# Side-chain swaps in a minibinder against HmoA

## The starting interface

The starting design is a 63-residue minibinder modelled against the heme-degrading monooxygenase HmoA from Panacagrimonas perspica. Its second strand pairs with a target strand, and its first helix lies alongside.

Target: MGAEAEKGYDKDLEIKRLAEALNNEDYFEFEKDGRIYVLSDAKDYNTYLKTQEVVLSTKKIGGGPDGKTIIYGLTKNEAKMLEKDPKAQGAAQKMFEGKLRGMDKDFFGVVLDSDTYFVFSSWKDVEAFKASGTATGFRDASPDGRGVVYVGAASKPASLSERFTKAQAK

Starting binder: MRKYLTIDELEKFLEELAKNKGKPIYVINLKKGIVQFYAPDYKLVRSYYDKKIGKYIYVIEEV

Binder Ile25, Val27 and Asn29 form backbone hydrogen bonds with target Ile61, Lys59 and Ser57, respectively. Glutamates on the binder helix meet target Arg35 and Lys59, while binder Leu14 rests on target Ile61.

All structures and binding changes are computed predictions, and none is measured. Each variant is built from and compared with the reference, the best design so far.

## Helix charges and the paired strand

The first variant combines Glu11Lys and Ile28Thr. On the helix, Glu11 forms salt bridges with target Arg35 and Lys59; on the strand, Ile28 rests against target Leu82. The predicted interaction loses strength against the reference. Both new side chains only graze the target, so lost charge pairing and lost packing may each contribute.

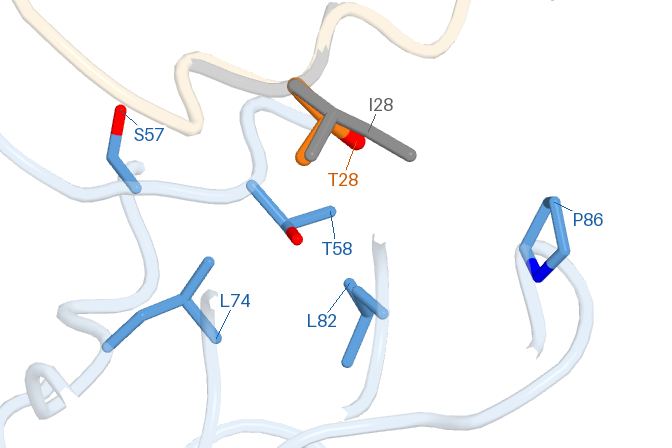
Ile28Thr near target Thr58, Leu74 and Leu82, with the old side chain gray, the new one orange and target residues blue. Each close-up shows one of several predicted models, with close polar atoms joined by dashes; the discussion ignores those that don't recur across predictions.

Glu11Arg alone replaces the same salt-bridging glutamate. With it introduced, predicted affinity falls. Arg11 sits close to target Arg35, suggesting that this basic patch repels a positive side chain.

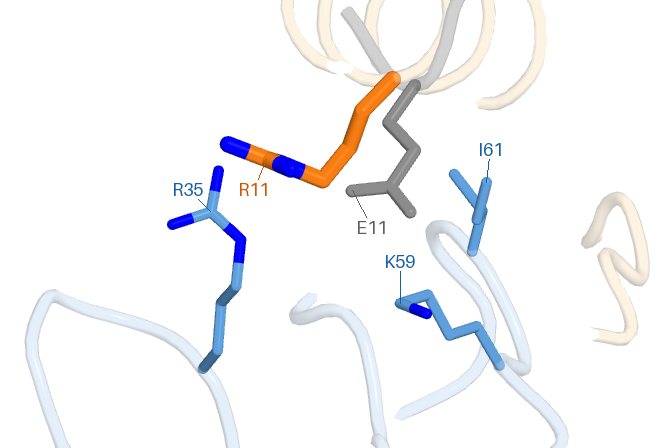
Glu11Arg beside target Arg35 and Lys59.

Tyr26Lys and Leu30Tyr alter the strand, where Tyr26 touches target Lys60 and Leu30 touches Ala79 and Glu83 on a target helix. For predicted binding, the pair is beneficial, and it enters the reference. Lys26 hydrogen-bonds to the backbone of target Pro86, and Tyr30 to that of target Leu82 while lying against Leu82 and Glu83. Both plausibly satisfy exposed carbonyls, although their contributions are not separated.

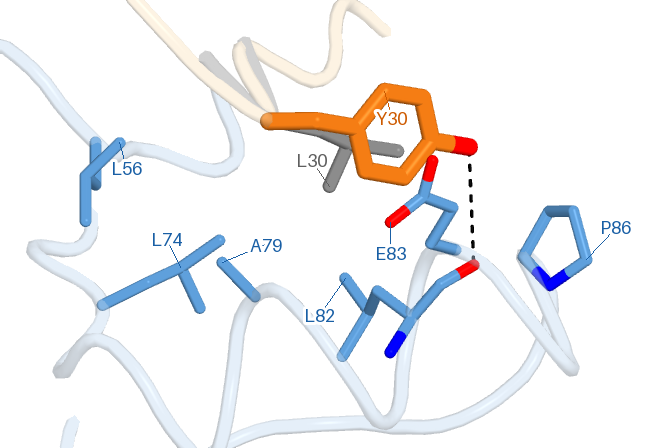
Leu30Tyr near target Ala79, Leu82 and Glu83.

## Contacts around target Ile61 and Leu82

Glu15Tyr comes with Ile28Trp. Helix residue Glu15 pairs with target Arg35, hydrogen-bonds to Thr69 and touches Ile61; binder Ile28 now contacts target Leu82 and Pro86. The modelled interaction is far weaker than the reference. Tyr15 lies on target Ile61 and Gly62 without the polar bonds, Trp28 meets target Thr58 instead, and binder Lys26 loses its hydrogen bond. The bulky indole may displace the strand.

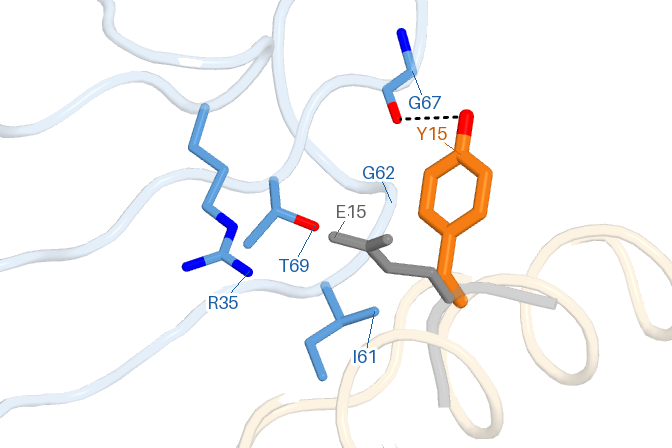
Glu15Tyr among target Arg35, Ile61, Gly62 and Thr69.

Glu15Leu and Tyr30Arg replace that glutamate and the tyrosine bonded to target Leu82. With both introduced, computed affinity drops. Leu15 keeps only its contact with target Ile61, and Arg30 only its packing against target Glu83, without a salt bridge. The missing polar bonds are a likely cause.

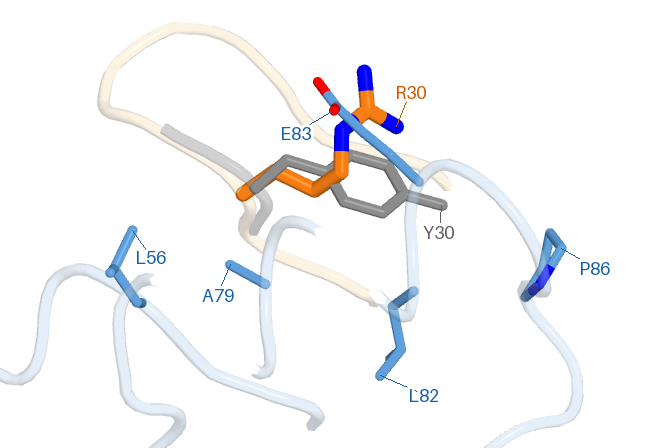
Tyr30Arg beside target Leu82 and Glu83.

Ala18Leu and Lys32Met change a helix residue touching target Ile61 and a loop residue touching target Val55. The pair is predicted to be highly detrimental to binding. No reliable bound arrangement emerges, so contacts cannot explain the loss.

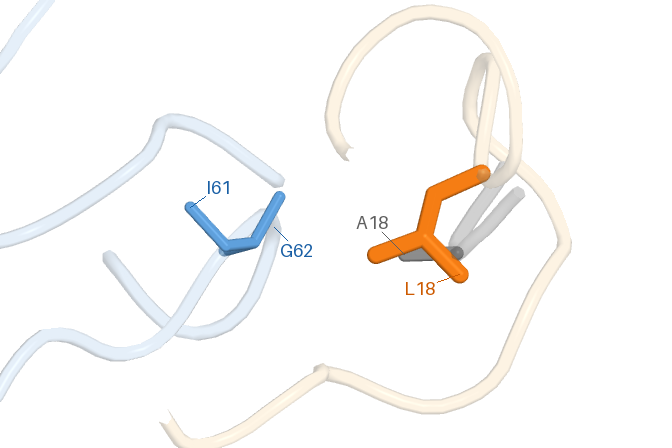
Ala18Leu near target Ile61 and Gly62.

Ile25Met and Ile28Phe replace strand isoleucines, the first lying on target Ile61 and the second on target Leu82 and Pro86. The predicted interaction loses much of the reference's strength. The binder cannot be placed with confidence; removing β-branched residues, which favor strands, is one possible reason.

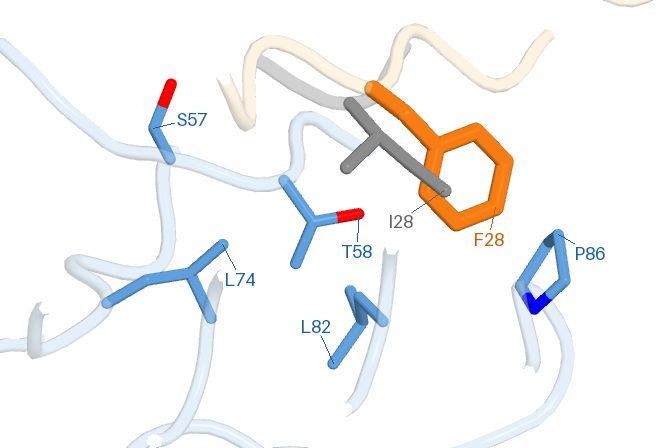
Ile28Phe near target Thr58, Leu82 and Pro86.

## The central strand and adjoining loop

Val27Leu changes a residue that pairs with the backbone of target Lys59 and touches Ile61. With this swap, predicted affinity rises, and the variant becomes the reference. Leu27 keeps both contacts and also packs against target Lys59, probably through its longer reach. Binder Asn29 gains contact with target Val55, although binder Ala18 and Ile25 lose packing against target Ile61.

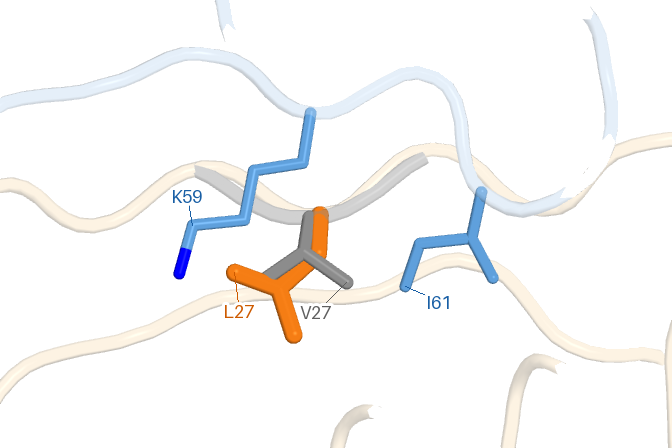
Val27Leu beside target Lys59 and Ile61.

Ile28Met alone replaces the side chain resting on target Leu82 and Pro86. For modelled binding, it is strongly detrimental. Met28 retains only the proline contact, and hydrogen bonds from binder Asn29 and Tyr30 to target Val55 and Leu82 disappear. Isoleucine's compact, branched shape appears to seat its neighbors as well as itself.

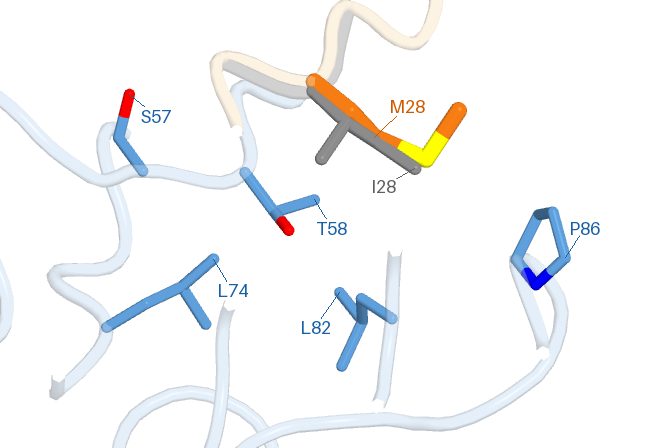
Ile28Met near target Leu74, Leu82 and Pro86.

Asn29Gln and Lys32Arg change two residues touching target Val55, with Asn29 also bonded to the target backbone at Val55 and Ser57. The computed interaction gains strength, and both swaps join the reference. Gln29 trades the Val55 hydrogen bond for one to target Lys59, while Arg32 adds a salt bridge with target Glu53. Either new link could account for the gain.

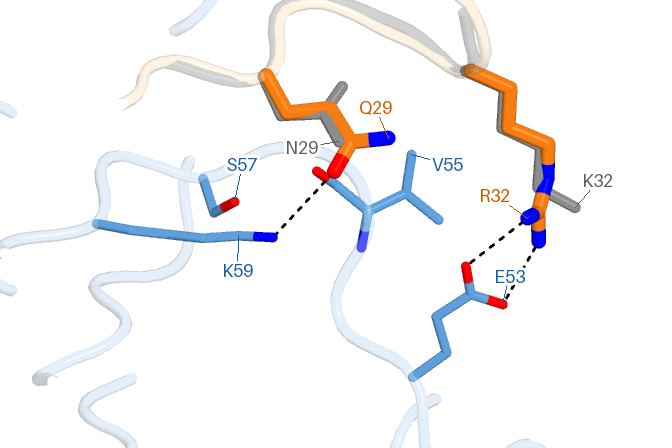
Asn29Gln and Lys32Arg with target Glu53, Val55, Ser57 and Lys59.

Leu27Arg and Ile28Ala replace the strand residues covering target Lys59 and Ile61 on one face and Leu82 and Pro86 on the other. With these introduced, expected affinity falls sharply. Arg27 brings positive charge close to target Lys59, Ala28 touches only target Thr58, and the new polar links from binder Gln29 and Arg32 vanish. Repulsion and lost packing probably combine.

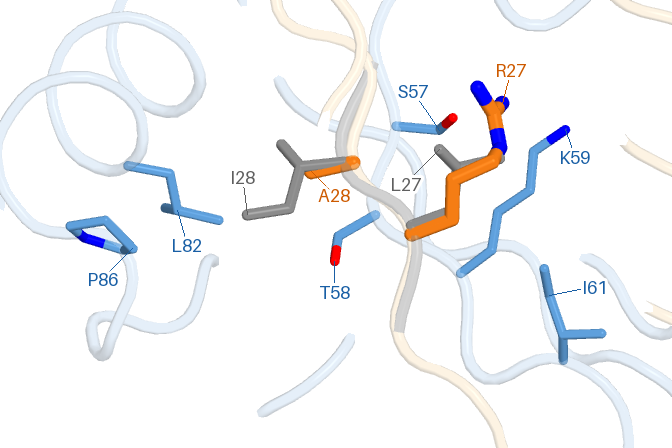
Leu27Arg and Ile28Ala with target Thr58, Lys59, Ile61 and Leu82.

## The helix face and neighboring strand

Asp8Glu and Glu11Val both lie on the helix, where Asp8 has no stable contact and Glu11 forms a salt bridge with target Lys59. The pair benefits predicted binding and is carried forward. Glu8 reaches target Arg35 to form a salt bridge, while Val11 rests against target Lys59. The new charge pair may offset the one given up.

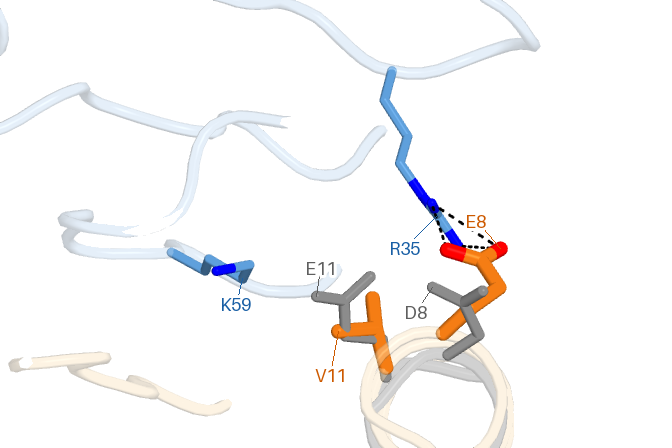
Asp8Glu and Glu11Val beside target Arg35 and Lys59.

Glu8Leu replaces the glutamate paired with target Arg35. The modelled interaction keeps about the strength of the reference, which retains Glu8. Leu8 makes only glancing contact with that arginine, suggesting that this salt bridge contributes little.

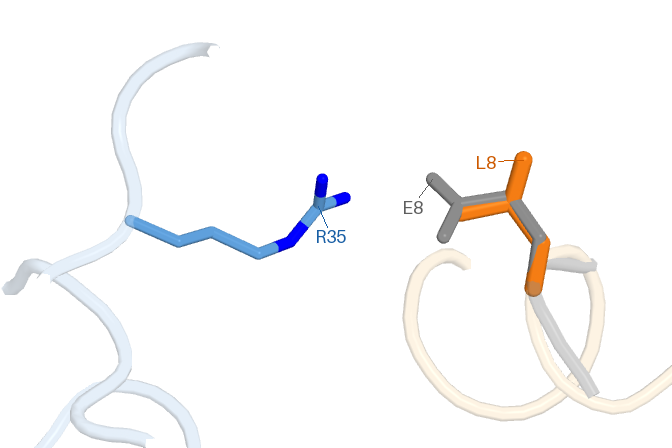
Glu8Leu beside target Arg35.

Ala18Leu and Ile28Val alter the contact with target Ile61 and those with target Leu82 and Pro86, respectively. With both present, predicted affinity declines. Leu18 still touches target Ile61, but Val28 misses target Pro86, and binder Glu15 loses packing against target Thr69. Valine may be too short here.

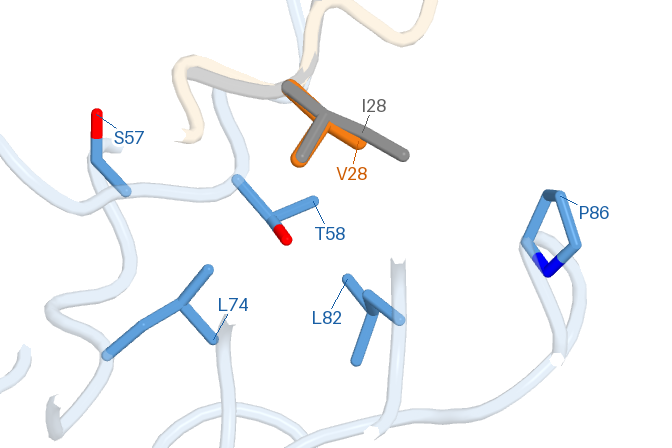
Ile28Val near target Leu82 and Pro86.

Ala18Ile, again with Ile28Val, changes the same contacts. This pair is detrimental to computed binding. Ile18 touches target Ile61 and Gly62, yet packing against target Pro86 and Thr69 is again lost. The shared valine is a plausible cause, but it is not separated from the added bulk at position 18.

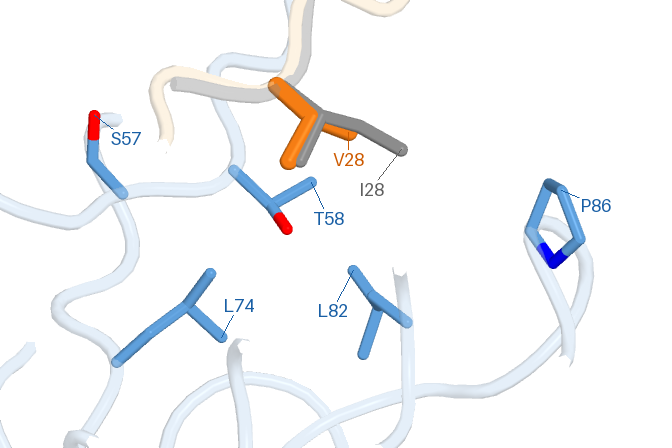
Ile28Val among target Thr58, Leu74, Leu82 and Pro86.

Val11Phe and Leu27Pro replace two residues lying against target Lys59, with Leu27 also bonding to its backbone and touching target Ile61. The predicted interaction weakens greatly against the reference. No dependable placement is found. Proline lacks the amide hydrogen used in strand pairing and probably disrupts it, though the bulky phenylalanine may also contribute.

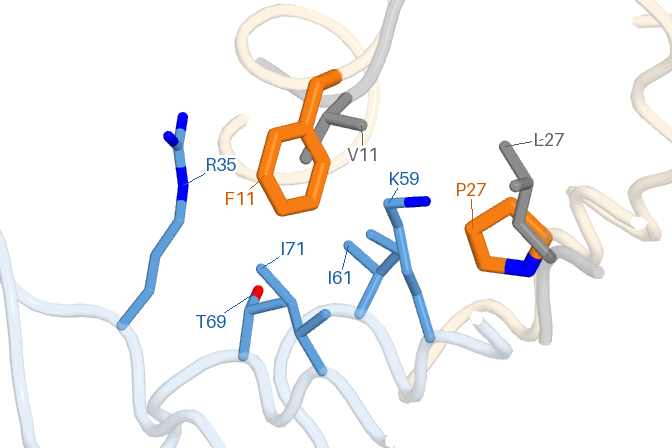
Val11Phe and Leu27Pro near target Arg35, Lys59 and Ile61.

## The assembled interface

The best design carries Asp8Glu, Glu11Val, Tyr26Lys, Val27Leu, Asn29Gln, Leu30Tyr and Lys32Arg. Its predicted binding is far better than that of the start, and its interface is modelled with confidence.

Final binder: MRKYLTIEELVKFLEELAKNKGKPIKLIQYKRGIVQFYAPDYKLVRSYYDKKIGKYIYVIEEV

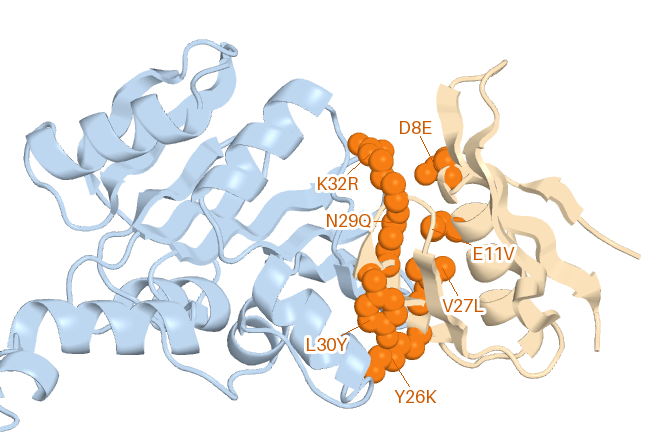
The final complex, with the target pale blue, the binder pale orange and side chains that differ from the start as orange spheres.

The predictions favor a binder strand whose positions 25, 27 and 29 pair with target Ile61, Lys59 and Ser57. Leucine is preferred to valine at 27, and isoleucine at 28 suits target Leu82 and Pro86. Every variant replacing that isoleucine fares worse, although only methionine is tested alone.

Around this core, the predictions favor hydrogen-bond donors at binder positions 26 and 30, and glutamine at 29 with arginine at 32, each supported as a pair. On the helix, the favored design keeps Leu14 and a small Ala18 over target Ile61, and Glu15 toward target Arg35 and Thr69. Valine serves at 11, while position 8 accepts glutamate or leucine.

The predictions argue against positive charge at 11. Less directly, through combined swaps, they also disfavor arginine or proline at 27, loss of the glutamate at 15 and added bulk at 18.